Scientist: The target is the RNase III domain of Ribonuclease 3 1 from Nostoc sp.: MYKLLMFRDDKLLRRALTHRSYVNENPEEGEHNERLEFLGDAILNFLSGEYLYRSHPDRGEDELTRRRSALVDEKQLAKFAIEVGLDFKMRLGKGAIRDGGYQNPNLLSSTFEAVIGAYYLDNN

The starting minibinder is: MTRMRLHLVYGALARSRGTPEGYREARSNLLEARRALRESGEDDPEEEEEIRIMISKIDYKLSQ

Structure prediction before any mutation:
């Protein structure tokens, strides 16, 4: 199992995997993953920015910004999600499942960001 | 290449904790990233060198 999915607080991982469509159908579930997605987005932008800054000392800010945007775009993040198995772990409502949610790049990328945010909180 | 990049993300997260355990986890992930890069068939000496430097910096931290 990928360490990104090995949590001390299992409820935090569960929240990261929980799309709003699931909470809409299961209101007792509590909070969906969107605040965790917000945190994970910030973390990924920081980590990618730091990497590009150190790896390309001769490149200007506009190029580093462009490269950072491309490095954490929806397609790349969706690939990360699939690699760690989030397409089998996302908690989606019935409507989202019917609409192909497990293969939806938007949901996969958002869930990956949420898992990053949750992982950060679980380890810091 | 996705697997290589994913290991770089894991490594950076682990290193950010600033603990000896975090540095050891980061080192392990950097070794996996290098393996994934070599197995990809893509020649990227710049990335190879950056991974080597990151491992060296971690080894220095662990020796403190």
């Amino acid at each position: 199992m990928y360490k990104l999915l090995m949590f001390r607080d299992d409820k935090l991982l569960r929240r990261a995997l929980t799309h709003r469509s699931y909470v809409n159908e299961n209101p007792e579930e509590g909070e969906h993953n969107e605040r965790l997605e917000f945190l994970g987005d910030a973390i990924l932008n920081f980590l990618s920015g730091e990497y590009l800054y150190r790896s390309h000392p001769d490149r200007g800010e506009d190029e580093l910004t462009r490269r950072r945007s491309a490095l954490v775009d929806e397609k790349q993040l969706a690939k990360f999600a699939i690699e760690v198995g989030l397409d089998f772990k996302m908690r989606l409502g019935k409507g989202a499942i019917r609409d192909g949610g497990y293969q939806n790049p938007n949901l996969l990328s958002s869930t990956f960001e949420a898992v990053i945010g949750a992982y950060y909180l679980d380890n810091n | 290449m996705t697997r290589m990049r994913l290991h770089l993300v894991y490594g950076a997260l682990a290193r950010s904790r600033g603990t000896p355990e975090g540095y050891r986890e980061a080192r392990s992930n950097l070794l996996e990233a290098r393996r994934a890069l070599r197995e990809s068939g893509e020649d990227d000496p710049e990335e190879e060198e950056e991974i080597r430097i990151m491992i060296s910096k971690i080894d220095y931290k662990l020796s403190q």

Colleague: All structures and binding outcomes here are computed predictions, not laboratory measurements.

Scientist: What does E46D do to the binder?

Colleague: Predicted binding is stronger. In helix 3, Glu46 only grazes the target's His56, whereas Asp46 forms a salt bridge with its Arg59. That pairing may help, as may new packing by binder Ile53 and Met54 against target Ser55. This design becomes the parent, on which further substitutions are made.

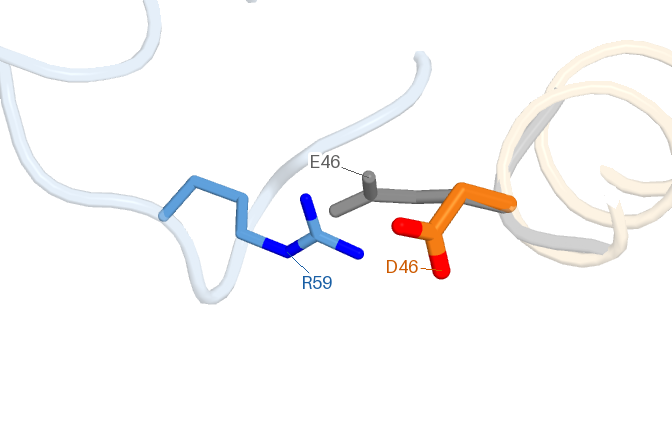
E46D beside target Arg59, with the old binder laid onto the new pose, the old side chain gray, the new one orange and the target residue blue. In every panel, a dashed line is a polar contact in that particular model; some don't hold up in repeat predictions, and the text doesn't count them.

Scientist: And E50G, a turn along that helix?

Colleague: Predicted affinity rises sharply. Glu50 lies against target Tyr51, Ser55 and His56, with a hydrogen bond to His56 and a salt bridge to Arg67. Gly50 trades these for a backbone hydrogen bond to Ser55, while helix 1 gains contacts with target Leu47, Ala70 and Leu71. Removing the side chain probably lets the binder settle closer. Gly50 is carried forward.

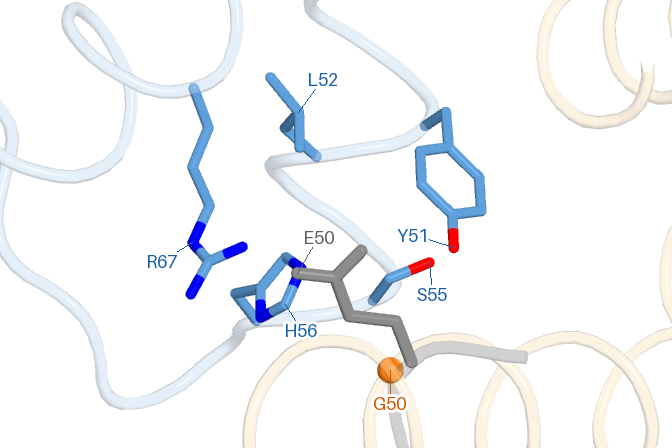
E50G among target Tyr51, Ser55, His56 and Arg67.

Scientist: How does R3K+R5K+L13I+E47K fare?

Colleague: It is predicted to bind far more weakly, so the parent stays. In the parent, Arg3 pairs with target Glu83, Arg5 hydrogen-bonds to target Gln76, Leu13 rests on target Leu47, and Glu47 pairs with target Arg67. Lys47 might repel that arginine, but the variant cannot be placed reliably, and no single substitution can be blamed.

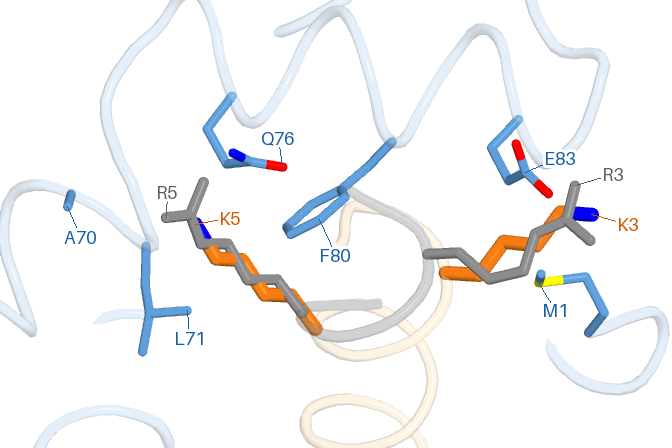
R5K and R3K with target Ala70, Leu71, Gln76, Phe80 and Glu83.

Scientist: What about L8I+Y10L+R15E+S16N, all in helix 1?

Colleague: Together they are predicted to improve binding, and all four join the parent. Arg15 pairs with target Glu50 but sits near the like-charged Arg54; Glu15 forms a salt bridge with that arginine instead. Leu10 keeps the contact with target Leu4 and adds Tyr2. Ile8 still meets target Tyr51 and Leu71, and Asn16 still meets target Leu47. Both charge matching and hydrophobic fit could contribute, but this design cannot separate them.

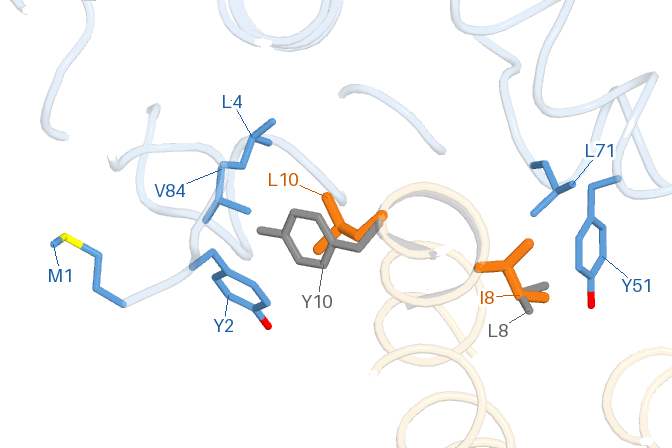
Y10L and L8I with target Tyr2, Leu4, Tyr51 and Leu71.

Scientist: What happens with L13R, in the same helix?

Colleague: Predicted binding is much weaker, and Leu13 stays. Leucine makes a hydrophobic contact with target Leu47. Arginine keeps it and also reaches target Leu4 and Tyr119, but brings a charge into largely nonpolar surroundings. The cost of taking that charge out of water probably outweighs the added contacts.

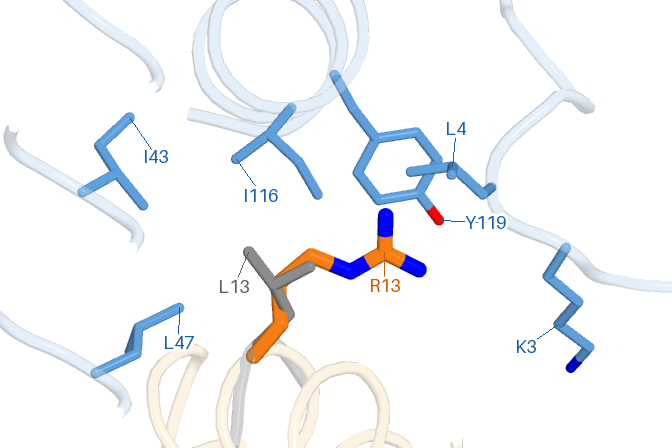
L13R among target Leu4, Ile43, Leu47, Ile116 and Tyr119.

Scientist: And D44S, in the loop before helix 3?

Colleague: Predicted affinity is about the same, so the parent is retained. Asp44 forms a salt bridge with target Arg67, while Ser44 has no lasting partner. The binder's Asp46 picks up Arg67, which may compensate.

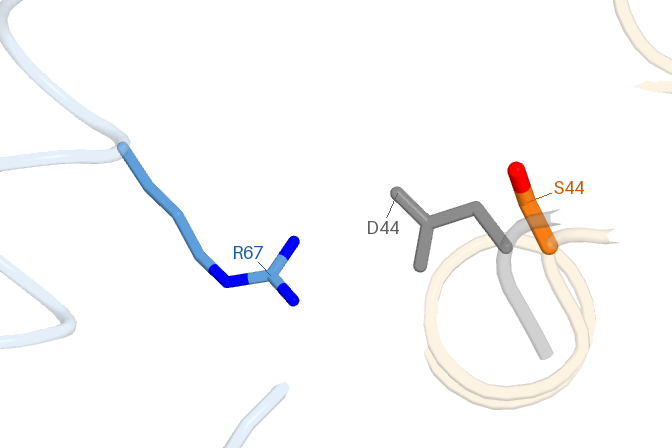
D44S beside target Arg67.

Scientist: What does G50M do?

Colleague: It is predicted to impair binding, so Gly50 remains. Glycine only brushes the surface, whereas methionine presses against target Ser55 and His56. Nearby, binder Asp46 loses its backbone hydrogen bond to His56, and Ile53 loses target Pro57. This suggests that bulk here disturbs the seating of helix 3.

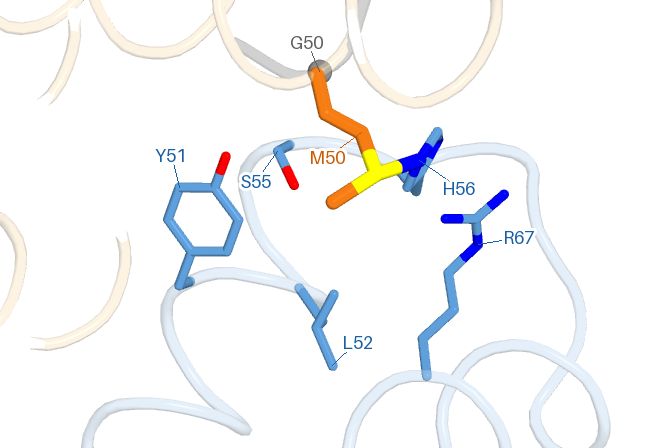
G50M among target Tyr51, Ser55, His56 and Arg67.

Scientist: How about E25Q, in helix 2?

Colleague: Predicted binding hardly changes, and the substitution is not kept. Glutamate and glutamine both just skim target Lys3 and Tyr119, so the charge seems to matter little here.

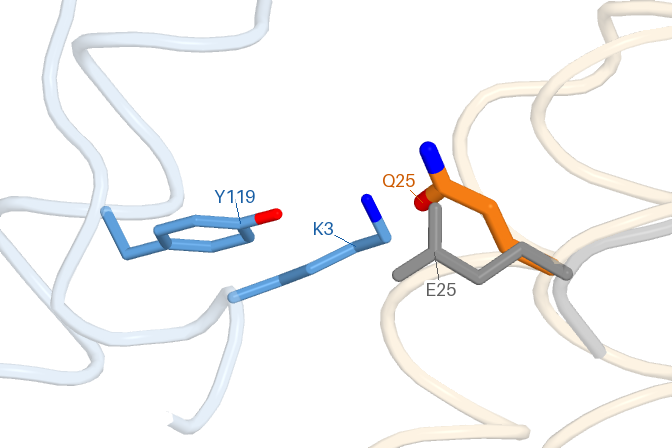
E25Q near target Lys3 and Tyr119.

Scientist: What comes of R5K+I8Y+R17M+D44R?

Colleague: Predicted affinity falls steeply, and the parent stands. There, Arg5 spans target Ala70, Leu71, Gln76 and Phe80, Ile8 meets target Tyr51 and Leu71, and Arg17 is peripheral. Tyr8 might crowd its site, and Arg44 replaces a partner of target Arg67 with a like charge. With no dependable pose for the variant, these remain guesses.

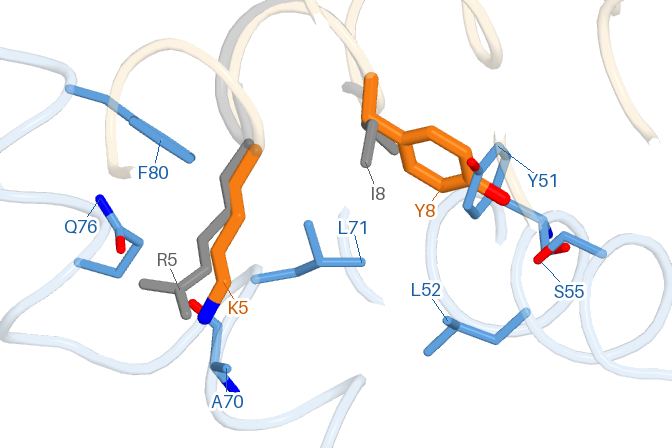
R5K and I8Y, with the variant laid onto the parent's pose, near target Tyr51, Leu71, Gln76 and Phe80.

Scientist: And D46E, which restores the starting residue?

Colleague: It is predicted to bind about as tightly as the parent, which keeps Asp46. Glu46 now holds the salt bridge with target Arg59 and adds one with Arg67; either acid sits near the target's like-charged Glu63. Aspartate's earlier advantage apparently depends on the rest of the binder, which has since changed.

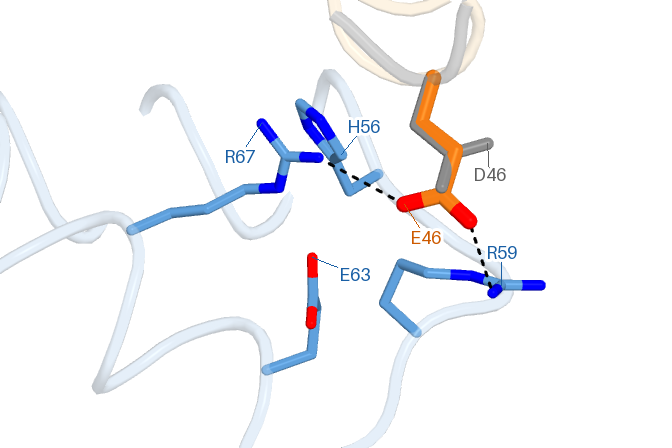
D46E with target His56, Arg59, Glu63 and Arg67.

Scientist: What does R3K do alone?

Colleague: Predicted affinity holds level, and Arg3 stays. Near the start of helix 1, lysine still lies against target Glu83 but loses arginine's salt bridge. So R3K alone seems unlikely to explain the earlier drop with R3K+R5K+L13I+E47K.

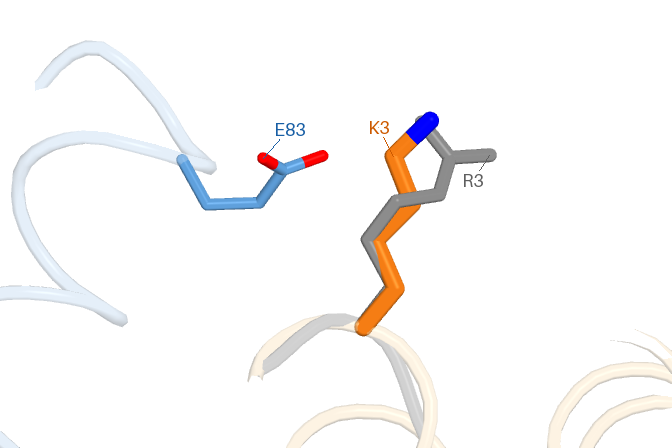
R3K beside target Glu83.

Scientist: And R3M?

Colleague: Again predicted binding is essentially unchanged, as is the parent. Uncharged methionine also keeps the contact with target Glu83, further suggesting that the salt bridge is dispensable.

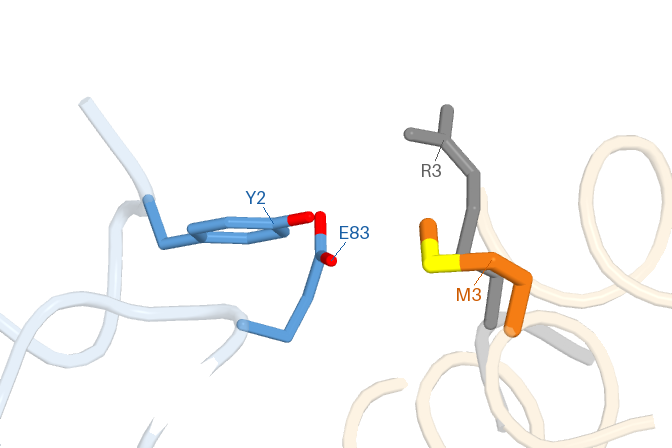
R3M with target Tyr2 and Glu83.

Scientist: How does E25L compare?

Colleague: It makes no clear difference to predicted affinity and is set aside. Leu25 rests against target Lys3, which glutamate scarcely reaches, but this edge contact appears to add little.

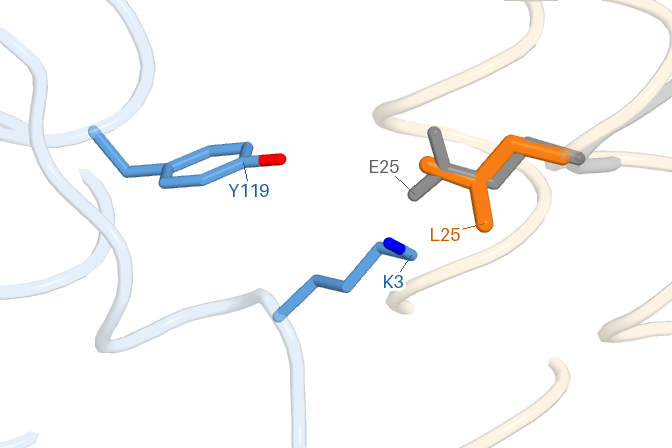
E25L near target Lys3 and Tyr119.

Scientist: What about K57E, in helix 3?

Colleague: Predicted binding stays about level, so Lys57 remains. Lysine lies against target Arg54, and glutamate turns that contact into a salt bridge. However, binder Lys61 now sits near the same arginine, and Asp46 loses its hydrogen bond to target His56. The gains and losses may cancel.

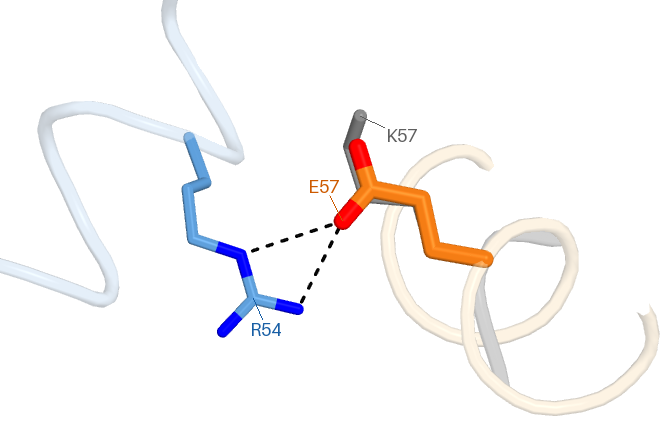
K57E beside target Arg54.

Scientist: And E15Y, back in helix 1?

Colleague: The design is predicted to bind much like the parent, which keeps Glu15. Tyrosine gives up the salt bridge and only grazes target Arg54, while binder Ala12 and Leu30 gain contacts with target Leu47 and Tyr51, respectively. Either those compensate or the bridge contributes little.

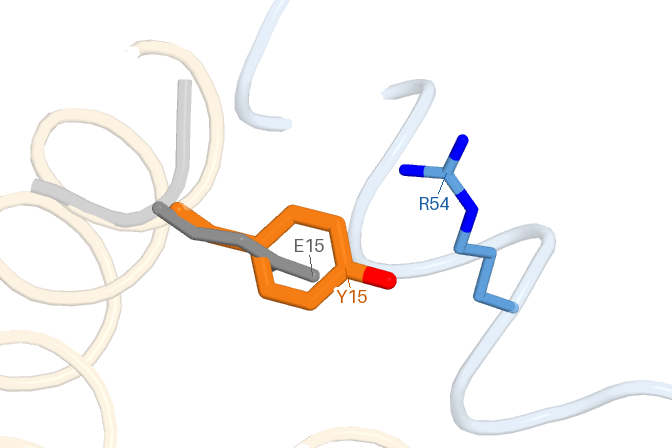
E15Y beside target Arg54.

Scientist: What happens with R5W+A12L+G50H+I53Y?

Colleague: Predicted affinity falls, and none is kept. Trp5 meets target Tyr51, Leu71 and Phe80 but lacks arginine's hydrogen bond to Gln76. Where small residues made only glancing contact, Leu12 reaches target Leu47 and Tyr51, and His50 meets target Tyr51 and Ser55. Tyr53 loses isoleucine's hold on target Ser55 and Pro57. Added bulk may spoil the fit, though the individual effects are unresolved.

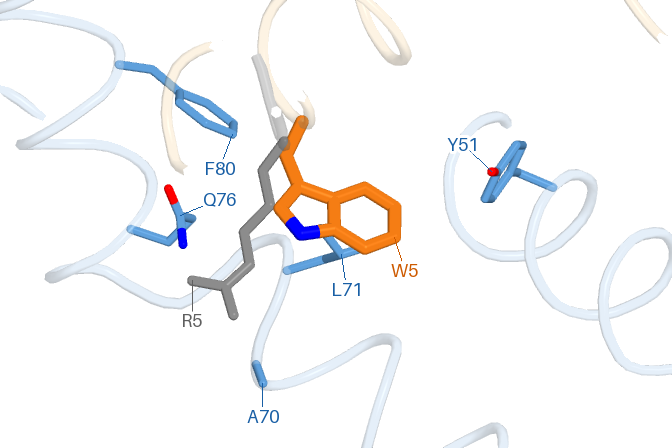
R5W among target Tyr51, Ala70, Leu71, Gln76 and Phe80.

Scientist: Which design ranks highest overall?

Colleague: The one carrying L8I+Y10L+R15E+S16N+E46D+E50G. Its interface is confidently modelled, and it is predicted to bind far more tightly than the start.

Its sequence is: MTRMRLHIVLGALAENRGTPEGYREARSNLLEARRALRESGEDDPDEEEGIRIMISKIDYKLSQ

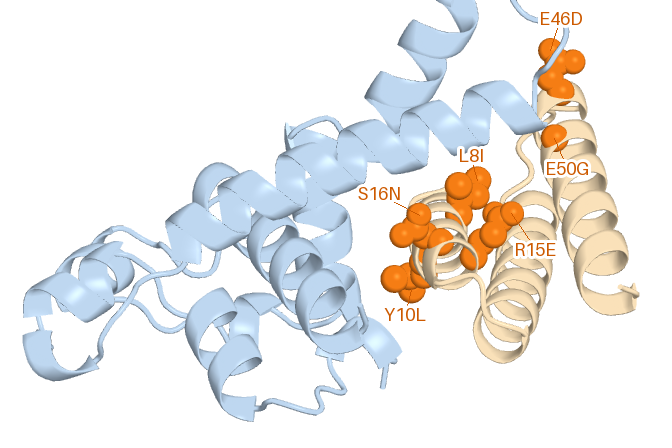
The whole final complex, with the target pale blue, the binder pale orange and side chains that differ from the start as orange spheres.

Scientist: So what does this target want from a binder?

Colleague: The predictions favor a helix 1 that covers the target's hydrophobic surface: Leu6 and Val9 on target Phe80, Ile8 on Tyr51 and Leu71, Leu10 on Tyr2 and Leu4, and Leu13 on Leu47. Binder Arg5 combines packing with a hydrogen bond to target Gln76, though no design changes it alone.

On helix 3, they most clearly favor glycine at position 50, with Ile53 and Met54 lying against target Ser55. Acidic residues at binder positions 44, 46 and 47 complement target Arg59 and Arg67, although position 44 tolerates serine and 46 accepts either acid. Positions 3, 15, 25 and 57 tolerate the single substitutions tried.

They argue against arginine at position 13 and a long side chain at 50, even when these touch more of the target.